Q: The target is a TonB-dependent receptor plug domain-containing protein from Portibacter lacus.

Target sequence: MNPEPSVDLVGHLRKFSGVRINGQGRSAQVFIRSQNKGESKVAFFVDGKQMYSFADTYVLVSGTKLEYIEVLKDPGDVAFYGVRGSEGVINIKTR

Starting nanobody, numbered sequentially along its chain: QVKLEESGGGSVQTGGSLRLTCAASGRTSGLHRMGWFRQAPGKEREFVSGILWDSGITGYADSVKGRFTISRDNAKNTVDLQMNSLKPEDTAIYYCAAKVRVRPTTPGEFHSYWGQGTQVTVSS

Predicted complex (target, then binder):
């Protein structure tokens, strides 16, 4: 069981069927069932705090152990996070 | 394995108040969030309000902000929705909803549960 060094955040996110990722590493763009939007509009939260960008999220999560990742697209789920106009939320809980 | 029961619906005049309660029973140890959705005739079901179970952080649809207040009782596994300053456009069937964490996995696994609904009618 090797939870961290061999699988990065992009690797974890690819496991979700509703998530599409262009690129790799901290420069990746993450989409939730978006139909070819030019830019990602997914909001990221780590341990209850909204991240400025995917790149910041990627760096912060690197070297941490993850408890779970939750992909939220339904308006009722997204509303909890106060992120109007986003395509969805990726909520990350570390250990 | 989770049952949701709504109560508190009914009829009021514009400007009135109602308080809805939803009780969760069954395997509730993994409660992650609970809240309320509503559906008016001919319209899509829409989010009203919800609460994250552990943190107590609340969310509200813009149309109800400032008028509705959601609260929880962790000991009873209940949520209440206090609805003030009611308008005819608040008329709908109100459904309780819950997300329950099933297993500690990455990615996390959650199940959704819905109540039967309770009618709220606001007259002029």
């Amino acid at each position: 069981m090797n939870p961290e060094p061999s699988v990065d955040l992009v690797g974890h996110l690819r496991k979700f069927s509703g998530v599409r990722i262009n690129g790799q590493g901290r420069s990746a763009q993450v989409f939730i069932r978006s139909q070819n939007k030019g830019e990602s509009k997914v909001a990221f939260f780590v341990d209850g705090k909204q991240m400025y960008s995917f790149a910041d999220t990627y760096v912060l999560v690197s070297g941490t152990k993850l408890e779970y990742i939750e992909v939220l697209k339904d308006p009722g789920d997204v509303a909890f996070y106060g992120v109007r106009g986003s395509e969805g939320v990726i909520n990350i809980k570390t250990r | 394995q989770v049952k949701l029961e709504e109560s508190g619906g009914g009829s009021v005049q514009t400007g009135g108040s109602l308080r809805l309660t939803c009780a969760a029973s069954g395997r509730t140890s993994g409660l992650h969030r609970m809240g309320w959705f509503r559906q008016a005739p001919g319209k899509e079901r829409e989010f009203v309000s919800g609460i994250l179970w552990d943190s107590g952080i609340t969310g509200y649809a813009d149309s109800v902000k400032g008028r509705f207040t959601i609260s929880r009782d962790n000991a009873k596994n209940t949520v209440d929705l206090q609805m003030n300053s009611l308008k005819p456009e608040d008329t709908a069937i109100y459904y309780c909803a819950a997300k329950v964490r099933v297993r500690p996995t990455t990615p996390g696994e959650f199940h959704s549960y819905w109540g039967q609904g309770t009618q709220v009618t606001v007259s002029s």

A: All the structures and outcomes discussed here are computed predictions, and none is an experimental measurement.

Q: What does R33K+L52V do to the nanobody?

A: It is predicted to impair binding, so the starting design remains the reference. There, R33 in CDR1 forms salt bridges with target E70 and D77, and both R33 and L52 in CDR2 lie against target F80. The variant cannot be placed reliably. Lysine keeps the charge, so the loss may reflect arginine's shape, leucine's reach, or both.

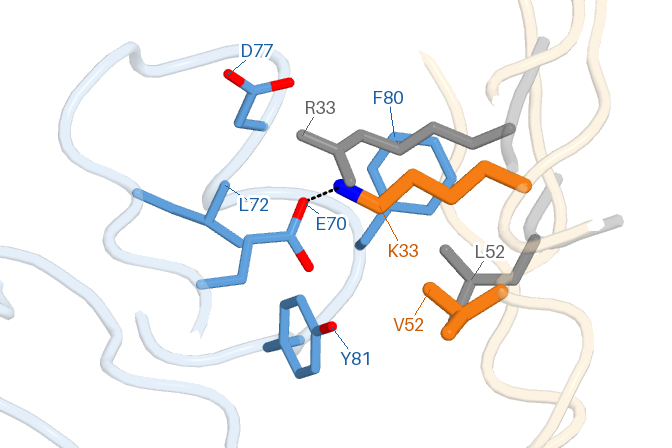
R33K+L52V near target E70, D77 and F80, with old side chains in gray, new ones in orange and target residues in blue. Dashes in these pictures mark polar contacts in a single prediction; a bond that most other predictions lack is treated as absent in the text.

Q: How about K99R+T106N, both in CDR3?

A: This design scores below the reference. Binder K99 only grazes target D77, while T106 sits loosely by target H12 and the stretch from L66 to I69. Both swaps are chemically mild, and without a dependable pose the contacts offer no explanation.

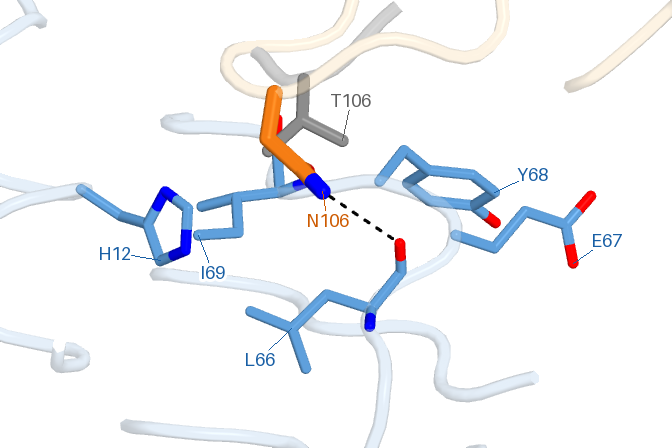
T106N beside target H12 and L66 through I69.

Q: And R33Y+T106Q?

A: It is expected to be a much weaker binder. Its placement is uncertain, but a neutral tyrosine cannot replace the salt bridges from R33 to target E70 and D77. The longer side chain at binder position 106 could also contribute.

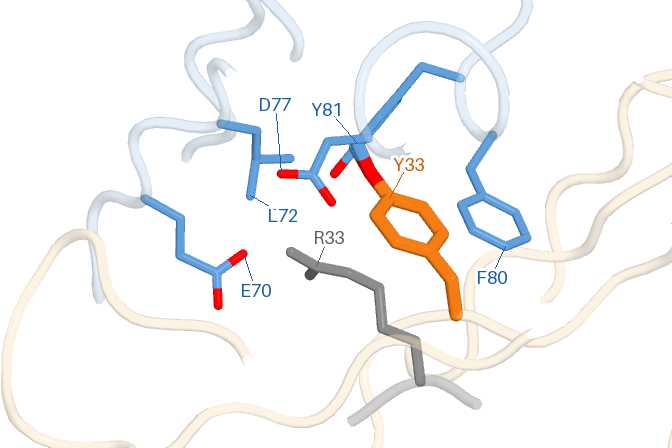
R33Y among target E70, D77, F80 and Y81.

Q: What happens with L52I+F110Y?

A: The pair is predicted to be harmful. In the reference, L52 rests on target F80, and F110 in CDR3 rests on target Y68 and E70. Moving a branch point or adding a hydroxyl might disturb either fit, though no trustworthy pose emerges to show it.

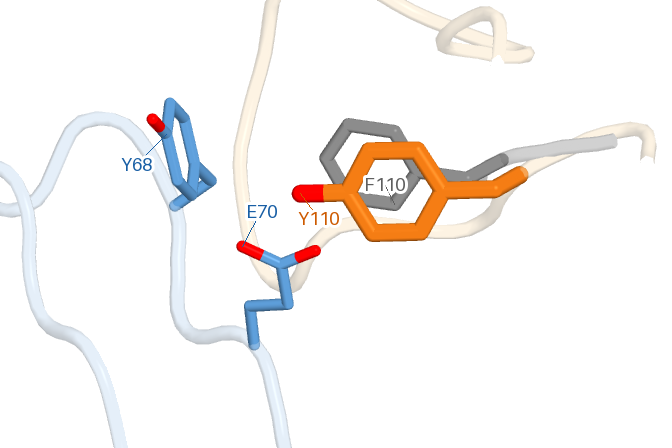
F110Y by target Y68 and E70, with the variant superimposed on the earlier design's pose.

Q: How does R33N+I51F fare?

A: It scores below the reference. Asparagine is short and uncharged, so it presumably gives up arginine's hold on target E70 and D77. Binder I51 in CDR2 only brushes target F80, and where the phenylalanine would sit is unresolved, as is the complex as a whole.

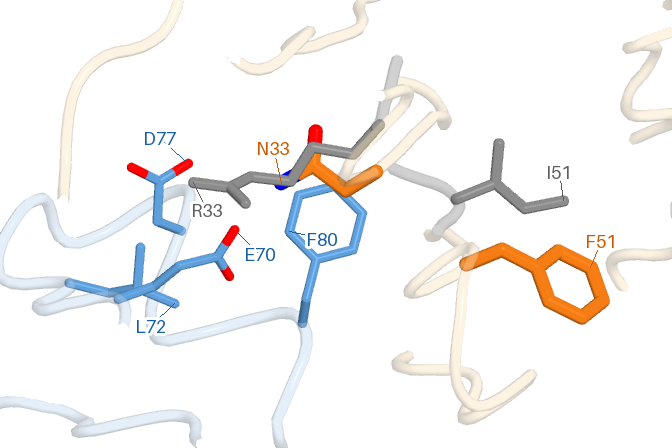
R33N+I51F with target E70, L72, D77 and F80.

Q: What about G50E+K99R?

A: These swaps are predicted to impair binding severely, and they leave no reliable pose. Binder G50 in CDR2 lies at the edge of target F80, where a glutamate may be hard to accommodate. K99R, near target D77, has now appeared in two weaker designs, so it may share the blame.

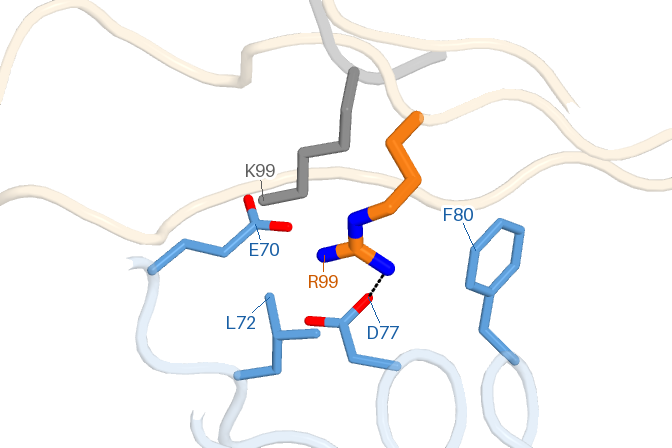
K99R near target E70, L72, D77 and F80.

Q: What comes of I57L+G108I?

A: A weaker binder is expected. I57 in CDR2 makes only glancing contact with target F80, but G108 in CDR3 forms a backbone hydrogen bond with I69 on a target strand. A bulky isoleucine could obstruct that close approach, although the variant's position is too uncertain to confirm this.

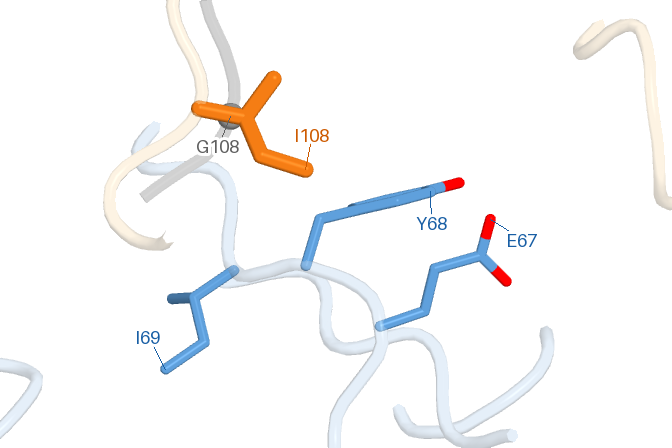
G108I alongside target E67, Y68 and I69.

Q: And L52E+P104R?

A: This is predicted to improve binding greatly, and it becomes the reference. Binder E52 keeps leucine's contact with target F80 and adds a hydrogen bond to target Y81. In CDR3, R104 just reaches target E67, whereas the proline had no lasting contact.

Elsewhere, binder R33 trades its salt bridge with target D77 for a hydrogen bond to Y81, binder K99 takes over D77, and binder T106 gains a hydrogen bond to target R95. Glutamate plausibly suits a patch that is both aromatic and polar, but removing the proline may also let CDR3 settle differently.

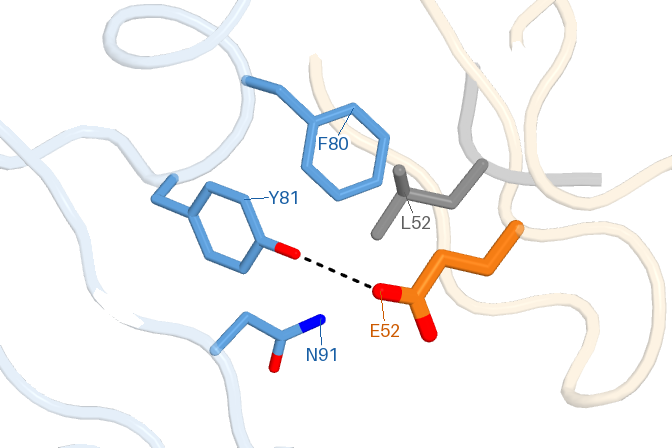
L52E with target F80, Y81 and N91.

Q: From that reference, what does G59K+T106D do?

A: It scores far below. Binder T106 rests against target L66 and forms hydrogen bonds with R95 and the backbone of L66 and E67. Aspartate exchanges all this for a hydrogen bond to target H12. In CDR2, K59 leans on target F80, which the glycine hardly reached, but binder E52 loses its bond to target Y81, and binder P107 its packing against target I69. The new contacts apparently fail to repay those losses.

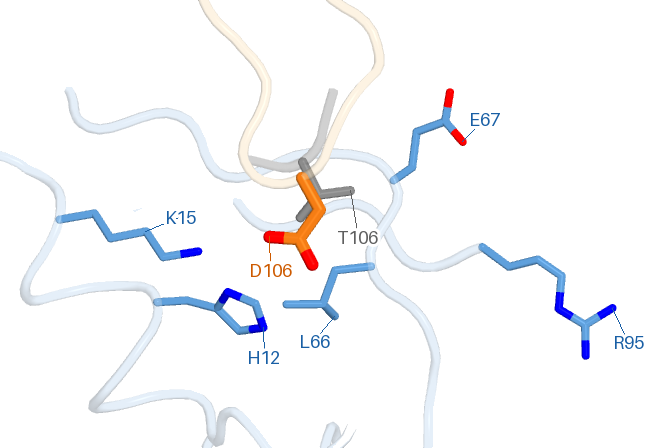
T106D amid target H12, K15, L66, E67 and R95.

Q: How does R33T+P107T compare?

A: It is predicted to be very harmful. T33 has no stable contact, giving up arginine's interactions with target E70, F80 and Y81. In CDR3, P107 sits against target F16 and I69 and has a backbone bond to I69, whereas T107 lies against target K15 and F16. Binder T106 picks up the I69 backbone bond but loses its bonds to target L66, E67 and R95. Either disruption could be costly.

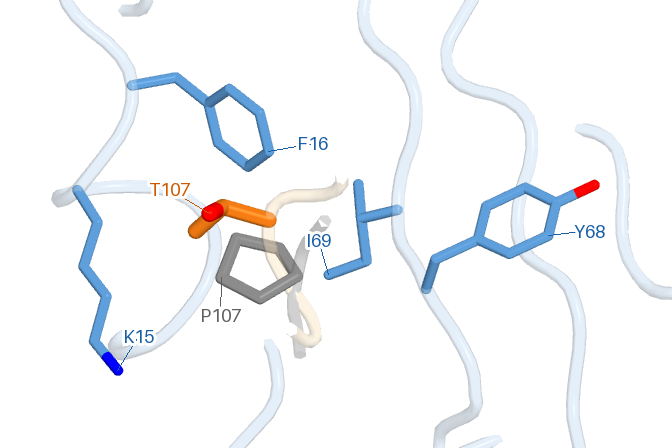
P107T near target K15, F16, Y68 and I69.

Q: What about G50K+F110P?

A: That design is expected to be a weaker binder, and it docks differently. K50 lies against target F80 and Y81, where glycine only skimmed F80, while P110 loses the phenylalanine's contacts with target Y68 and E70. Added bulk at one site or the missing ring at the other could drive the shift.

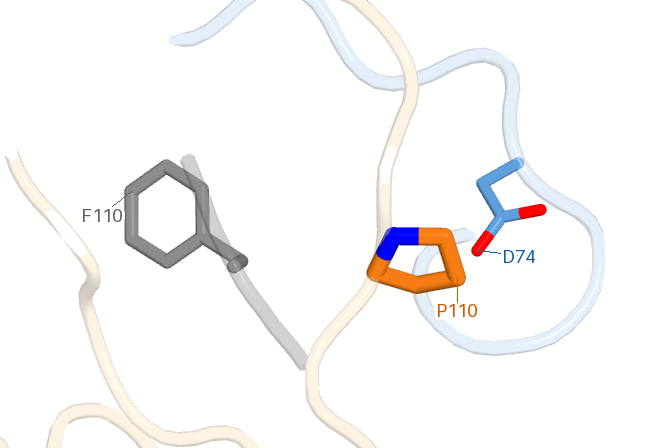
F110P and target D74, with the old binder superimposed on the new pose.

Q: What is the effect of I51W+H111P?

A: The pair is predicted to be helpful, and both swaps join the reference. Their own contacts don't explain why: W51 only grazes target F80, as isoleucine did, and position 111 in CDR3 has no persistent contact before or after. The effect may come through loop shape, since binder I57 now meets target G48 and binder E52 gains a hydrogen bond to target N91. E52 also comes close to the like charge of target E70.

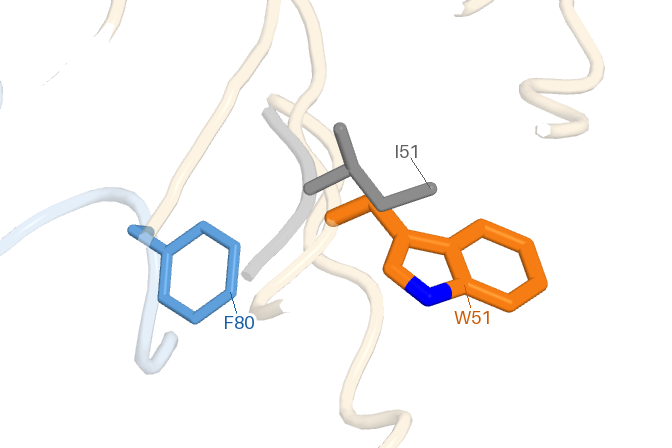
I51W next to target F80.

Q: And I57R+P107I?

A: This design scores above the reference and replaces it. Where I57 touched target G48 and F80, R57 lies against F45, F80 and Y81 and forms hydrogen bonds with the backbone of G48 and Y81. Arginine's long stem and polar tip seem well matched to aromatic rings beside accessible backbone.

I107 keeps proline's packing with target F16 and I69 and extends it to L13, though its own backbone bond to I69 goes. Binder T106 and G108 now both pair with that backbone, T106 releasing the backbone of target L66 and E67. Binder H32 also gains a hydrogen bond to target Y68. Neither swap can be credited separately.

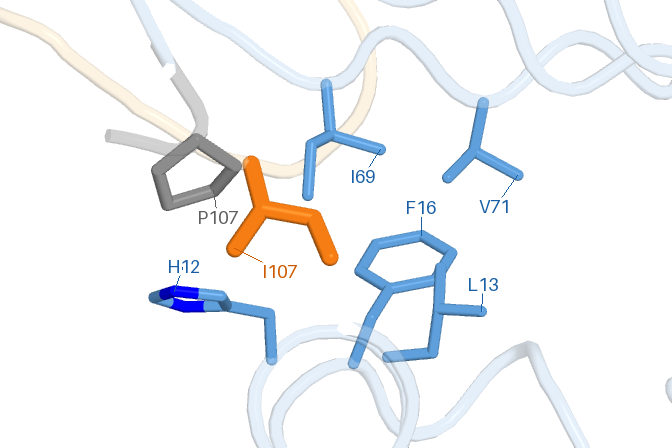
P107I among target H12, L13, F16, I69 and V71.

Q: What does T105S+T106V change?

A: It is predicted to be harmless but no real help, so the reference stays. In CDR3, S105 loosens threonine's contact with target E67. V106 keeps the backbone bond to target I69 and adds packing against H12, L66 and I69. Binder R104 gains a salt bridge to target E67, but I107 shifts from target L13 and I69 toward H12 and K15, and G108 loses a backbone bond to target V71. Gains and losses appear to cancel.

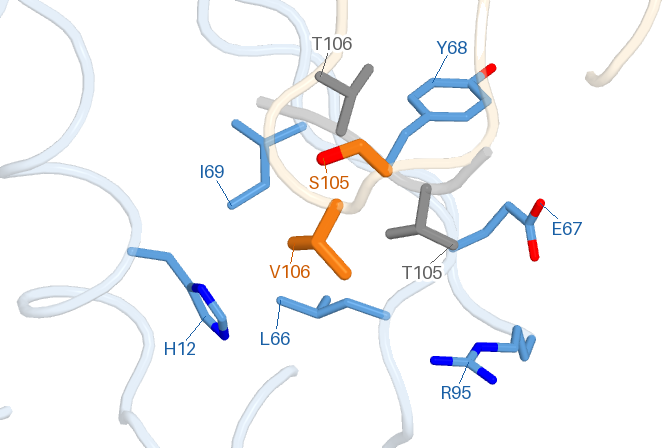
T105S+T106V beside target H12, L66 through I69, and R95.

Q: How about H32Y+R57I?

A: A far weaker binder is expected, with no dependable placement on the target. In the reference, H32 in CDR1 forms hydrogen bonds with target Y68 and E70, a geometry the larger tyrosine may not reproduce. Isoleucine at 57 also lacks the polar tip that arginine offers to the backbone of target G48 and Y81.

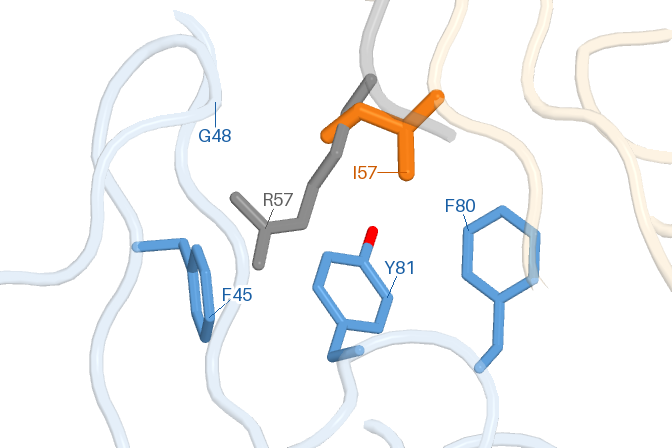
R57I with target F45, G48, F80 and Y81.

Q: What happens with S55Y+G108A?

A: It is predicted to impair binding sharply. Y55 in CDR2 settles against target D47 and G48, which serine scarcely touched. A108, however, loses glycine's backbone bonds to target I69 and V71 and only brushes Y68 and I69. Binder H32 and R33 lose their hydrogen bonds to target Y68 and Y81, though R33 regains target D77. Together with G108I, this suggests that strand pairing leaves little room for a side chain at 108.

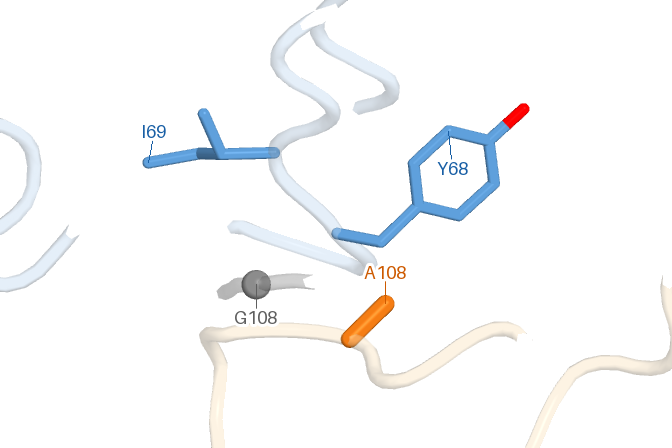
G108A by target Y68 and I69, with the old binder superimposed on the new pose.

Q: And R57I+T105S?

A: It scores below the reference. I57 touches target G48 and F80 but gives up the backbone hydrogen bonds and the packing with F45 and Y81. S105 loses target E67, and binder H32 loses its hydrogen bond to target Y68. Since T105S is tolerated alongside T106V, the missing arginine is the likelier cause, though it is never removed alone.

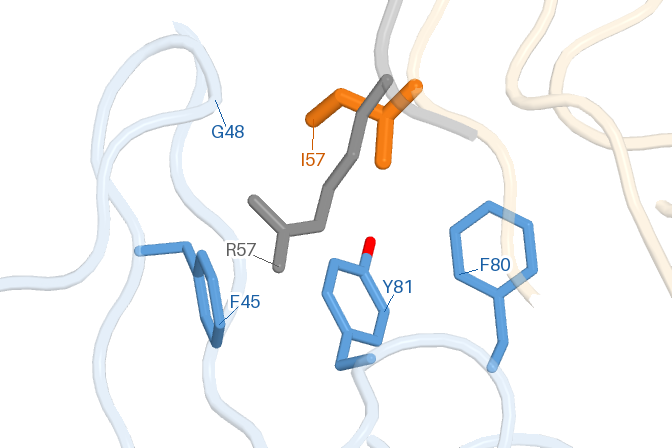
R57I near target F45, G48, F80 and Y81.

Q: How does E52A+T105I do?

A: The combination is predicted to be highly harmful. A52 still touches target F80 but cannot make glutamate's hydrogen bonds to Y81 and N91, and binder R33 loses its bond to Y81 too. Binder D54 takes over the bond to N91, along with the unfavorable closeness to target E70. I105 only skims target L66 through Y68, where threonine rested on E67. The polar network around E52 probably matters, although T105I may add to the loss.

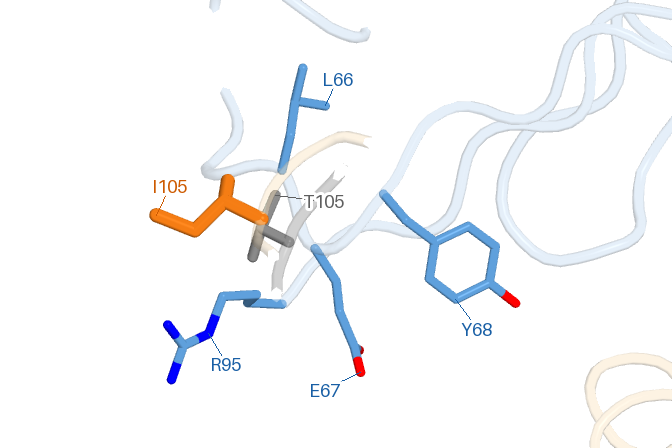
T105I beside target L66, E67, Y68 and R95.

Q: What about R33W+G59L?

A: This design scores far below the reference and cannot be positioned with confidence. Tryptophan might cover target F80 as R33 does, but it cannot form the salt bridge to target E70. Leucine also adds bulk where binder G59 only just meets F80.

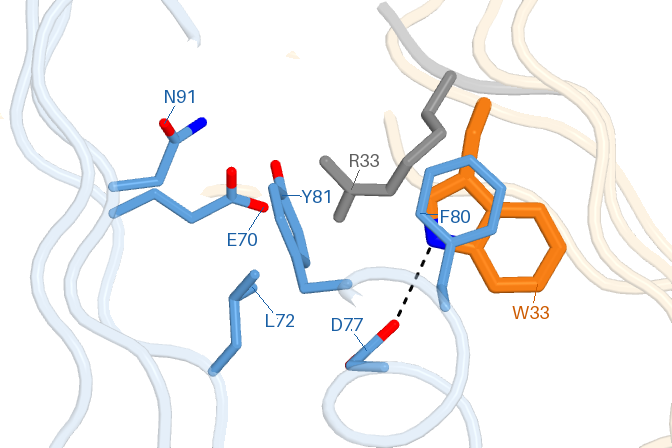
R33W among target E70, D77, F80, Y81 and N91.

Q: Which design is best overall?

A: It is the one carrying I51W+L52E+I57R+P104R+P107I+H111P. Its interface is modelled with confidence, and it is expected to be a much stronger binder than the starting nanobody.

Its sequence: QVKLEESGGGSVQTGGSLRLTCAASGRTSGLHRMGWFRQAPGKEREFVSGWEWDSGRTGYADSVKGRFTISRDNAKNTVDLQMNSLKPEDTAIYYCAAKVRVRRTTIGEFPSYWGQGTQVTVSS

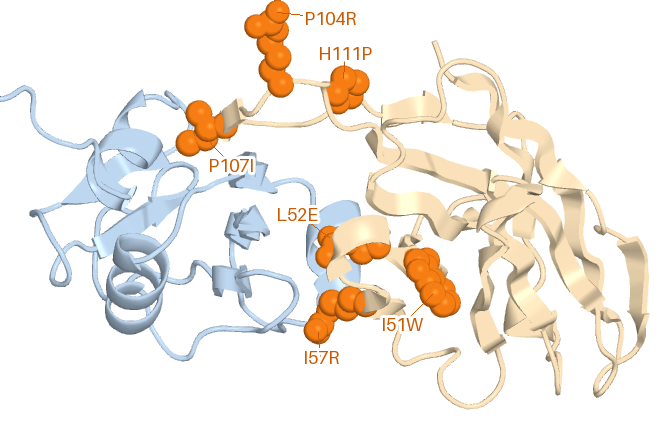
The whole final complex, with the target in pale blue, the binder in pale orange and side chains that differ from the start as orange spheres.

Q: What does this target want from a binder?

A: The predictions favor long side chains with polar tips around target F80 and Y81. Binder R33 reaches both rings while pairing with target E70, E52 forms hydrogen bonds with target Y81 and N91, and R57 combines aromatic packing with bonds to the target backbone. Framework F37 and F47 cover the helix at target G76.

They also favor a CDR3 whose backbone pairs with target I69 and V71, with glycine at 108 and a hydrophobic residue at 107 facing target L13, F16 and I69. Binder H32 and F110 hold target Y68 and E70. Around this core, binder D62, K99, R101 and E109 form salt bridges with target R84, D77, E67 and K73, respectively.

Because the swaps come in pairs, single-position rules remain inferences. Positions 105 and 106 tolerate serine and valine together, but the predictions argue against replacing binder R33, E52, R57 or F110, putting arginine at 99, or adding side chains at G50, G59 or G108.